# Shaping a nanobody against a Roseateles response regulator

The target is a response regulator transcription factor, or possibly one domain of it, from an unclassified Roseateles. The modelled site spanned two helices, the loop between them and a stretch near the C-terminus.

Target sequence: MTHGASPFTAREGDILDAIAHGLSCREIGAALGISESTVRKHRSNMLAKVGAHNAAGLVVVARLRGWLRQPQGPPGRSSALRA

Starting nanobody: QVQLVESGGGLVQPGGSLRLSCAASGIDISDAFVGWYRQAPGKQRELVARSSSNGGTNYADSVKGRFTISRDNDKSTVYLQMNSLKPEDTAVYYCNILKYDPDRGSFTDSWGQGTQVTVSS

The two are predicted to dock like this:
Amino acid sequence: MTHGASPFTAREGDILDAIAHGLSCREIGAALGISESTVRKHRSNMLAKVGAHNAAGLVVVARLRGWLRQPQGPPGRSSALRA
Amino acid sequence: QVQLVESGGGLVQPGGSLRLSCAASGIDISDAFVGWYRQAPGKQRELVARSSSNGGTNYADSVKGRFTISRDNDKSTVYLQMNSLKPEDTAVYYCNILKYDPDRGSFTDSWGQGTQVTVSS
Repeated sequence: MTHGASPFTAREGDILDAIAHGLSCREIGAALGISESTVRKHRSNMLAKVGAHNAAGLVVVARLRGWLRQPQGPPGRSSALRA
Repeated sequence: QVQLVESGGGLVQPGGSLRLSCAASGIDISDAFVGWYRQAPGKQRELVARSSSNGGTNYADSVKGRFTISRDNDKSTVYLQMNSLKPEDTAVYYCNILKYDPDRGSFTDSWGQGTQVTVSS
């Protein structure tokens, strides 16, 4: 079974990675050097792309589809997915 | 080479206190998010506390008012003061440093191996 390529741009991938680490839009903006409102706009577009309703749903979809760049936990631990 | 070493875990009675420390080497934490996560057996890892480089903090609701994150950037050390401990705080606690790498355009995280905290009579 083949997972599709990520639907996200490089910048959206950076924001997805930050969201998966639990950063708020304000924290993401500070880390990436862009405004909080710009981060919120990106998040809104990303939610629409995958039909998710919130950041938690976005991360769940991304984890299930294999779109996350890094495991969310200490080395050597498997991620538990919520189906 | 980045290395995080946690200490300060152990066995404590309910209502007791512990202070966890995380010594970071090979990394400047002054511009990083530093945090503590925990995982009880059979449960998902959860955020306990995170400190941003700007001084902002974020706590899980279950620990607010009982736990305090702090950092000493000059010593590259992160702390978690845990007061009024409860049996439900029993878990392995992990130190985490999350740093934006502008050269890569991405976030890089580092994790410790964890320290056990057990709260039981």

All structures and binding outcomes here were computed, not measured. Residues are numbered sequentially along each chain, without an antibody numbering scheme.

In the starting model, the nanobody's Phe33 (CDR1), Arg50 (CDR2), and Leu98 and Phe107 (CDR3) gathered around target Leu23. Its Tyr100 rested on target Leu32, its Asp109 hydrogen-bonded to target His21, and its framework met the C-terminal stretch. A script chose the swaps, and each candidate was built from, and compared with, the best design so far.

## Leu98Gly + Phe107Tyr

Leu98Gly+Phe107Tyr was predicted to be harmful. Binder Leu98 had lain against target His21 and Leu23, while Phe107 covered target Ala18, Leu23, Ala31 and Leu32. The candidate could not be placed reliably, leaving its contacts unknown. Glycine removes a side chain and tyrosine adds a polar hydroxyl, so either may have suited this greasy patch poorly.

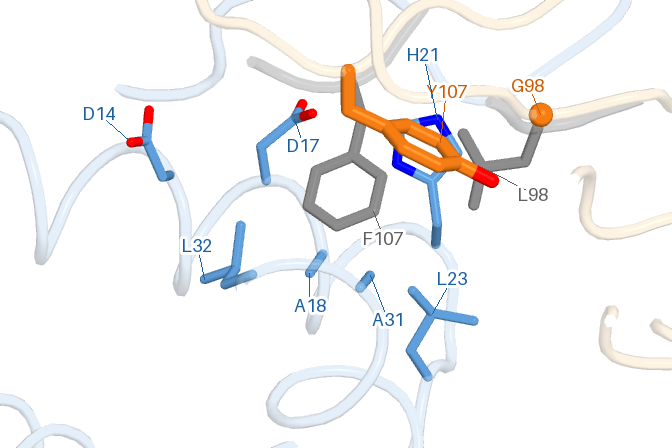
Phe107Tyr and Leu98Gly are overlaid on the earlier pose, with old side chains gray, new ones orange, and target residues, including Ala18, His21 and Leu23, blue. Dashes in these pictures mark polar contacts in a single prediction; the description keeps to bonds found in a majority of the models.

## Leu98Phe + Ser106Lys + Phe107Arg + Asp109Ser

Leu98Phe+Ser106Lys+Phe107Arg+Asp109Ser was expected to reduce affinity. No dependable arrangement emerged. Arginine put a charge where Phe107 had met nonpolar target residues, and serine shortened the side chain that had bonded to target His21. Both are plausible costs, though neither was tested alone.

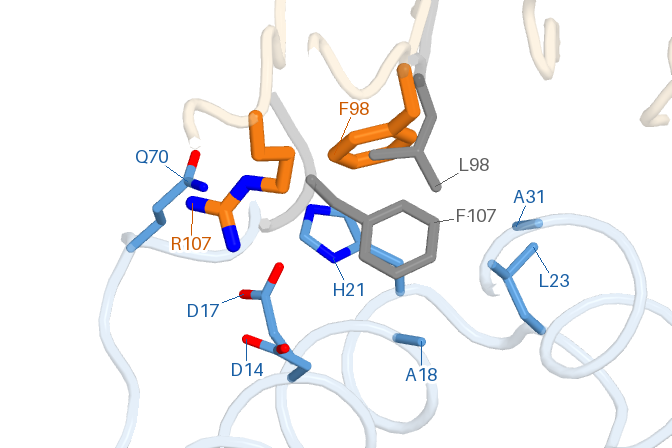
Phe107Arg and Leu98Phe are overlaid on the earlier pose near target Ala18, His21 and Leu23.

## Arg50Gln + Asn54Met + Gly105Ile + Asp109Thr

The candidate carrying Arg50Gln+Asn54Met+Gly105Ile+Asp109Thr was expected to lose affinity. Binder Arg50 had formed a salt bridge with target Glu27 and a hydrogen bond to the Gly22 backbone, whereas binder Asn54 and Gly105 only grazed the surface. Neutral glutamine cannot make that bridge, which may have mattered, but the new model was too uncertain to tell.

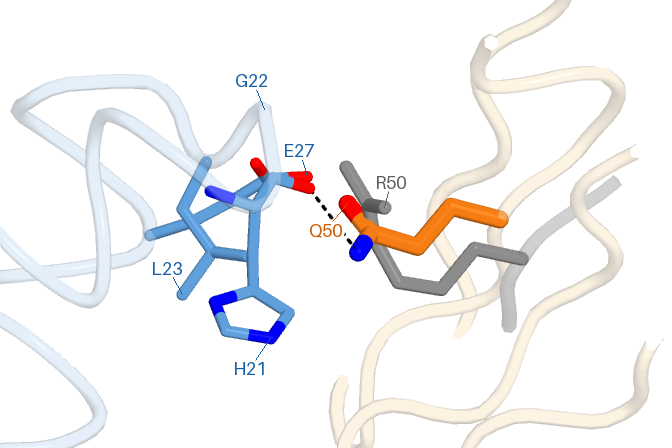
Arg50Gln is shown with target His21, Gly22, Leu23 and Glu27.

## Phe33Tyr + Asp109Glu

Together, Phe33Tyr+Asp109Glu were predicted to be harmful. Binder Phe33 had leaned on target Leu23, Glu27 and Ala31, and the candidate had no trustworthy placement. Both swaps are chemically mild, yet an added hydroxyl can disturb packing, and a longer acid might misalign the hydrogen bond to target His21.

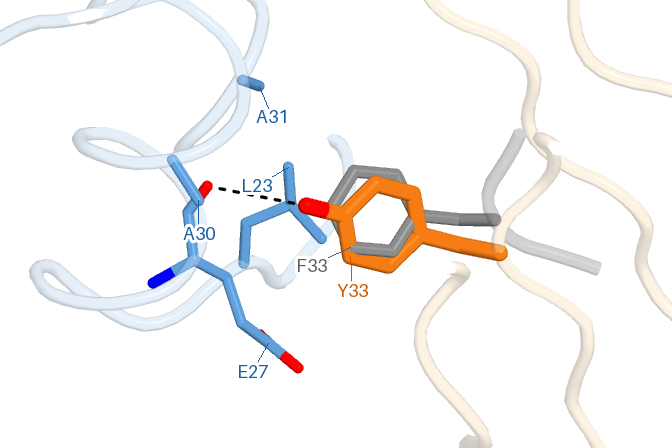
Phe33Tyr appears beside target Leu23, Glu27, Ala30 and Ala31.

## Phe33Arg + Asp109Asn

With Phe33Arg+Asp109Asn, affinity was expected to fall. Arginine might in principle pair with target Glu27, but no credible complex supported that idea. Asparagine keeps aspartate's shape without its charge, possibly making it a poorer partner for target His21.

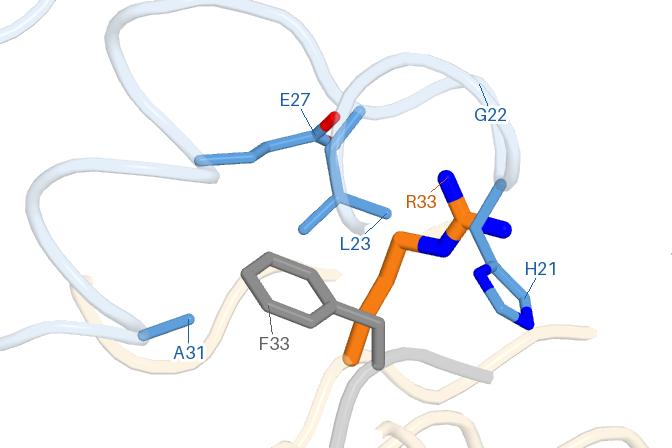
Phe33Arg is drawn near target Leu23, Glu27 and Ala31.

## Asp31Asn + Phe33Pro + Asn54Gly + Asp109Glu

The combination Asp31Asn+Phe33Pro+Asn54Gly+Asp109Glu was predicted to be harmful, so the starting nanobody remained the best design so far. Binder Asp31 had made no consistent contact, and the new interface was unresolved. Trading the Phe33 ring for backbone-constraining proline, or altering Asp109, seemed a likelier cause.

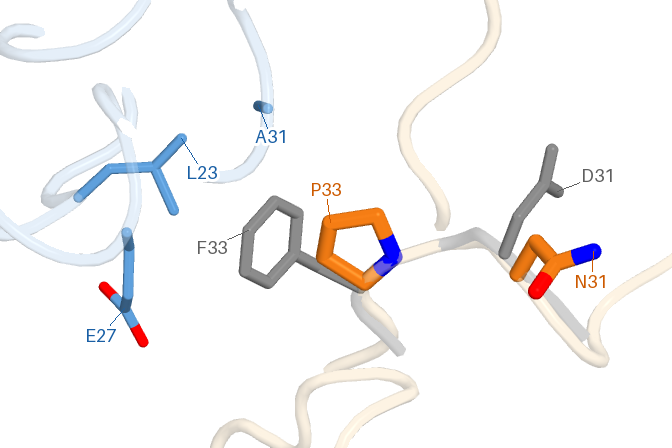
Phe33Pro and Asp31Asn are superimposed on the earlier pose with target Leu23, Glu27 and Ala31.

## Asn54Val + Phe107Trp

Asn54Val+Phe107Trp was expected to enhance affinity, and both swaps were kept. The nanobody shifted, and Val54 settled against target Ala30, which asparagine had only brushed. Trp107 still covered target Ala18, Leu23 and Ala31, gave up the Leu32 contact and the backbone bond to Gln70, and hydrogen-bonded to the backbone of target Asp14. Tryptophan's broad ring and NH donor may suit a nonpolar patch with a polar rim, though valine could share the credit.

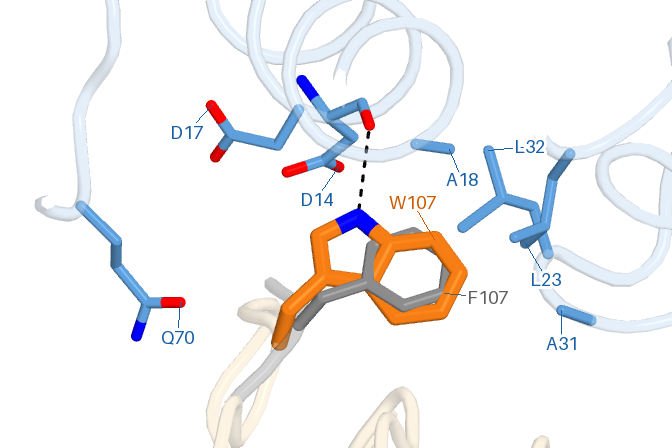
Phe107Trp is shown among target Asp14, Ala18, Leu23 and Ala31.

## Arg50Thr + Asp109Glu

Adding Arg50Thr+Asp109Glu was predicted to be harmful. In the best design so far, Arg50 touched target Leu23 and bonded to the backbone of target His21, a residue that binder Asp109 also engaged. The candidate's position was uncertain, but short threonine and longer glutamate may have disrupted that arrangement.

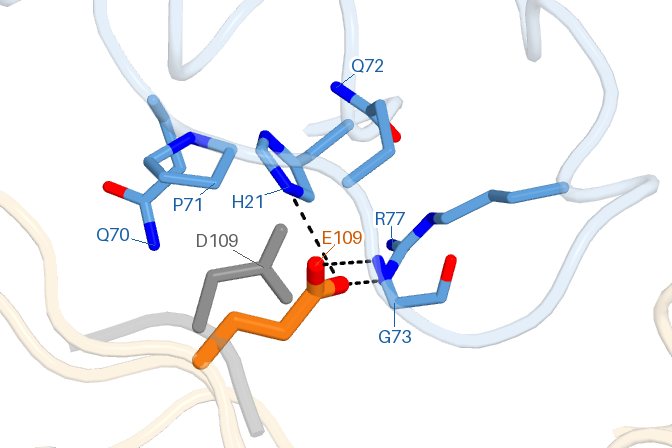
Asp109Glu appears with target His21, Gln70 and Arg77.

## Phe33Ser + Val54Glu + Ser106Arg + Thr108Leu

The set Phe33Ser+Val54Glu+Ser106Arg+Thr108Leu was predicted to be helpful and was carried forward. Binder Glu54 exchanged valine's packing on target Ala30 for a salt bridge with target Arg26. Ser33 merely skimmed target Leu23, and binder positions 106 and 108 had no lasting contacts before or after.

As the nanobody moved, its Trp107 traded target Leu23 for Leu32, and its Trp111 reached target Pro75. The new charge pair or the repositioning may have outweighed the loss of phenylalanine's packing.

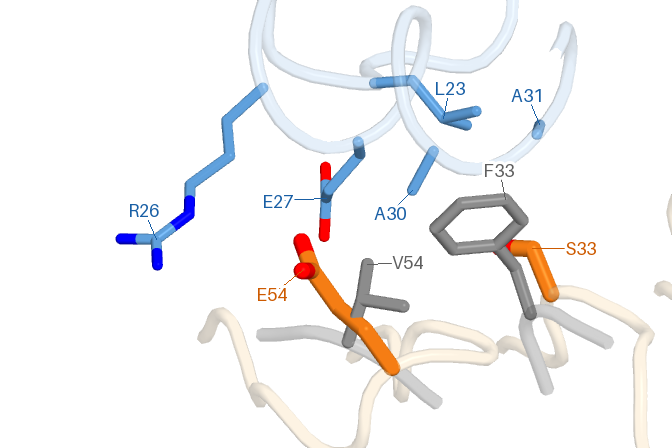
Phe33Ser and Val54Glu are drawn with target Leu23, Arg26, Glu27 and Ala30.

## Ser52Arg + Leu98Thr + Tyr100Arg + Trp107Gln

Ser52Arg+Leu98Thr+Tyr100Arg+Trp107Gln was expected to reduce affinity sharply. Binder Tyr100 and Trp107 had both hydrogen-bonded to target Asp14 and pressed on Leu32, while binder Leu98 covered target His21 and Leu23. No convincing complex formed. The polar replacements probably removed much of this packing, and arginine may have crowded the spot where Ser52 met target Glu27.

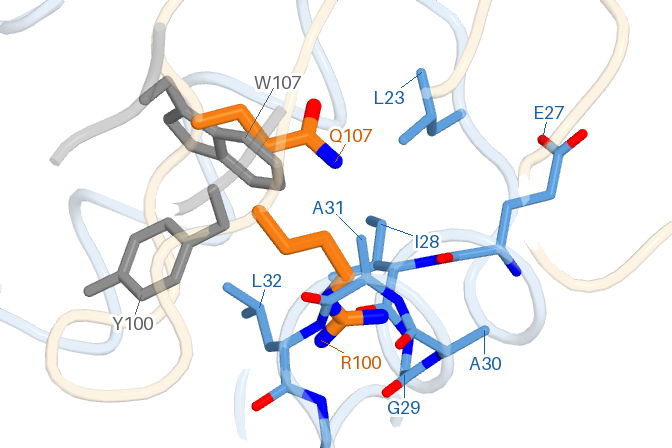
Trp107Gln and Tyr100Arg are overlaid on the earlier pose near target Leu23, Ala31 and Leu32.

## Ser52Asn + Tyr100Pro + Gly105Ile + Asp109Asn

Introducing Ser52Asn+Tyr100Pro+Gly105Ile+Asp109Asn was predicted to be very harmful. The new contacts could not be read with confidence. Proline cannot reproduce tyrosine's hydrogen bond to target Asp14, and together with the loss of flexible Gly105 it may have reshaped CDR3. The binder's partners for target Glu27 and His21 changed too.

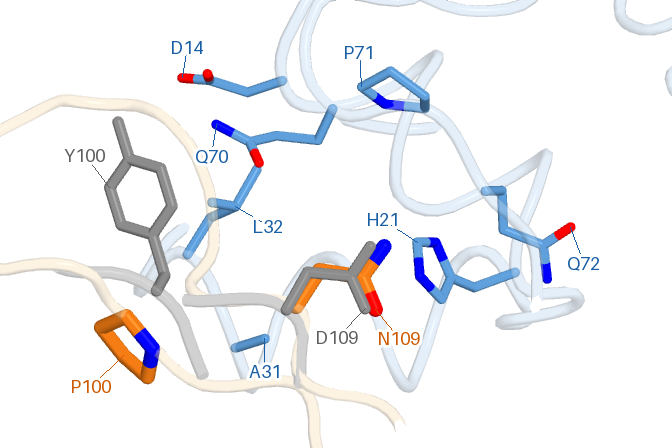
Tyr100Pro and Asp109Asn are superimposed on the earlier pose with target Asp14, His21 and Leu32.

## Ser52Phe + Glu54Asn + Asn58Thr + Arg106Ser

For Ser52Phe+Glu54Asn+Asn58Thr+Arg106Ser, a large drop in affinity was expected. Phenylalanine added bulk where small Ser52 had sat against target Glu27, and asparagine removed the charge paired with target Arg26. Either might explain why the nanobody found no clear seat, since its positions 58 and 106 had made little or no contact.

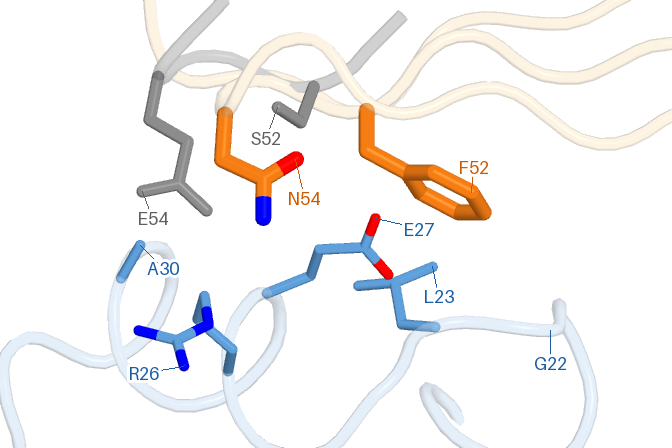
Ser52Phe and Glu54Asn appear beside target Arg26, Glu27 and Ala30.

## Ser52Tyr + Asn96Tyr + Gly105Phe + Arg106Lys

The swaps Ser52Tyr+Asn96Tyr+Gly105Phe+Arg106Lys were predicted to be strongly harmful. Of the replaced binder residues, only Ser52 had made a substantial contact, with target Glu27. The added aromatic rings may not have fitted, although the model was too unreliable to locate any clash.

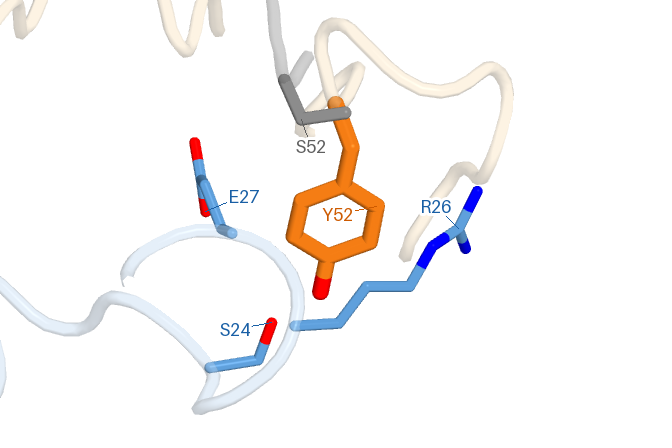
Ser52Tyr is shown with target Ser24, Arg26 and Glu27.

## Ser33Ile + Ser53Pro

The pair Ser33Ile+Ser53Pro was expected to enhance affinity and joined the best design so far. Where the serines had offered little contact, Ile33 nestled against target Leu23, Glu27 and Ala31, and Pro53 against target Ala30. Fuller nonpolar coverage is a reasonable explanation.

The nanobody also shifted, restoring Arg50's salt bridge with target Glu27 and its bond to the Gly22 backbone. Meanwhile, binder Tyr37 lost a hydrogen bond to the target's His21 backbone, and Trp107 left target Asp17.

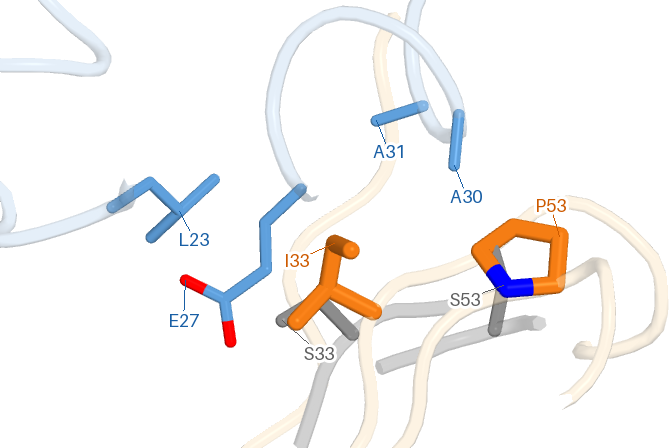
Ser33Ile and Ser53Pro are drawn with target Leu23, Glu27, Ala30 and Ala31.

## Asp31Thr + Val34Ala

Asp31Thr+Val34Ala was predicted to be harmless but offered no clear gain and was not kept. Binder position 31 only grazed target Ala31 with either side chain, and position 34 made no steady contact, which fits an essentially unchanged result.

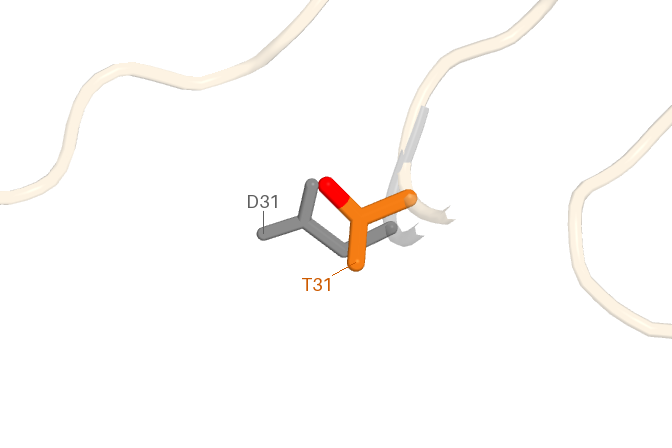
Asp31Thr is shown with no target residue close enough to draw.

## Asp31Thr + Asp103Val

With Asp31Thr+Asp103Val, affinity was expected to stay about level, and the best design so far stood. Binder Thr31 lost aspartate's faint touch on target Ala31, while position 103 had no regular partner in either form. Neither acid seemed important to the interface.

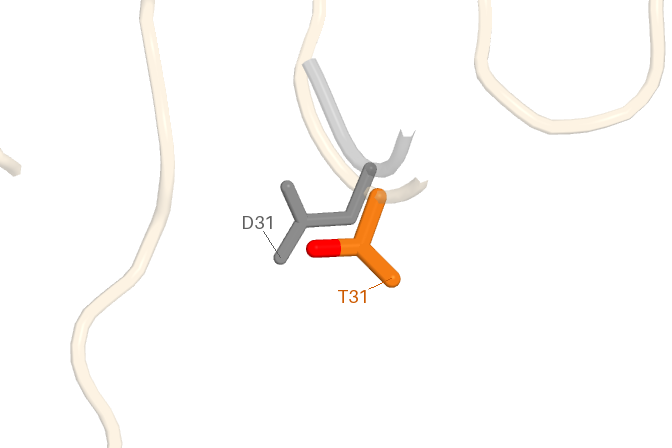
Asp31Thr appears without any target residue in drawing range.

## The final design

The best design overall came from the Ser33Ile+Ser53Pro candidate. Relative to the start, it carried Phe33Ile+Ser53Pro+Asn54Glu+Ser106Arg+Phe107Trp+Thr108Leu and was predicted to bind far better, with moderate confidence in the modelled interface.

Final sequence: QVQLVESGGGLVQPGGSLRLSCAASGIDISDAIVGWYRQAPGKQRELVARSSPEGGTNYADSVKGRFTISRDNDKSTVYLQMNSLKPEDTAVYYCNILKYDPDRGRWLDSWGQGTQVTVSS

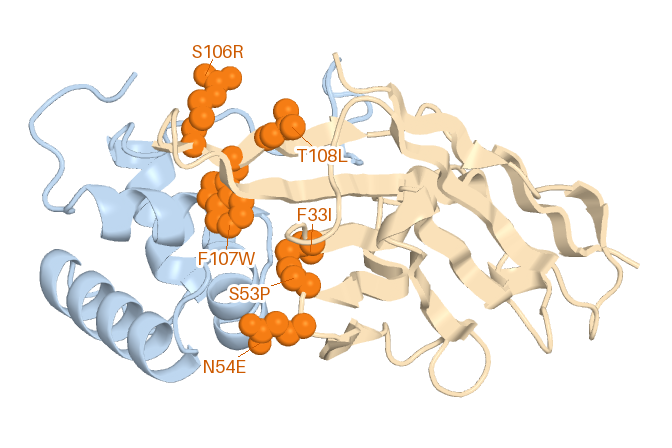
The final complex is shown with the target pale blue, the binder pale orange, and side chains that differ from the start as orange spheres.

## What this target wants from a binder

The predictions favored nonpolar cover over target Ala18, Leu23, Ala30, Ala31 and Leu32. The binder supplied it with aliphatic Ile33, Pro53 and Leu98, plus aromatic Tyr100 and Trp107, which also hydrogen-bonded to target Asp14. Framework Arg45 and Trp111 added packing on target Pro74.

Around that patch, they favored a long positive side chain at binder position 50 for target Glu27, and aspartate at 109 for target His21. Glutamate at 54 reached target Arg26 when introduced, but that bridge was not among the final design's main contacts.

The predictions argued against enlarging binder Ser52, replacing Arg50 or Asp109, or stripping CDR3 of its large hydrophobic side chains. Every candidate that did so fared worse, although each carried other swaps, so these remain patterns rather than isolated effects.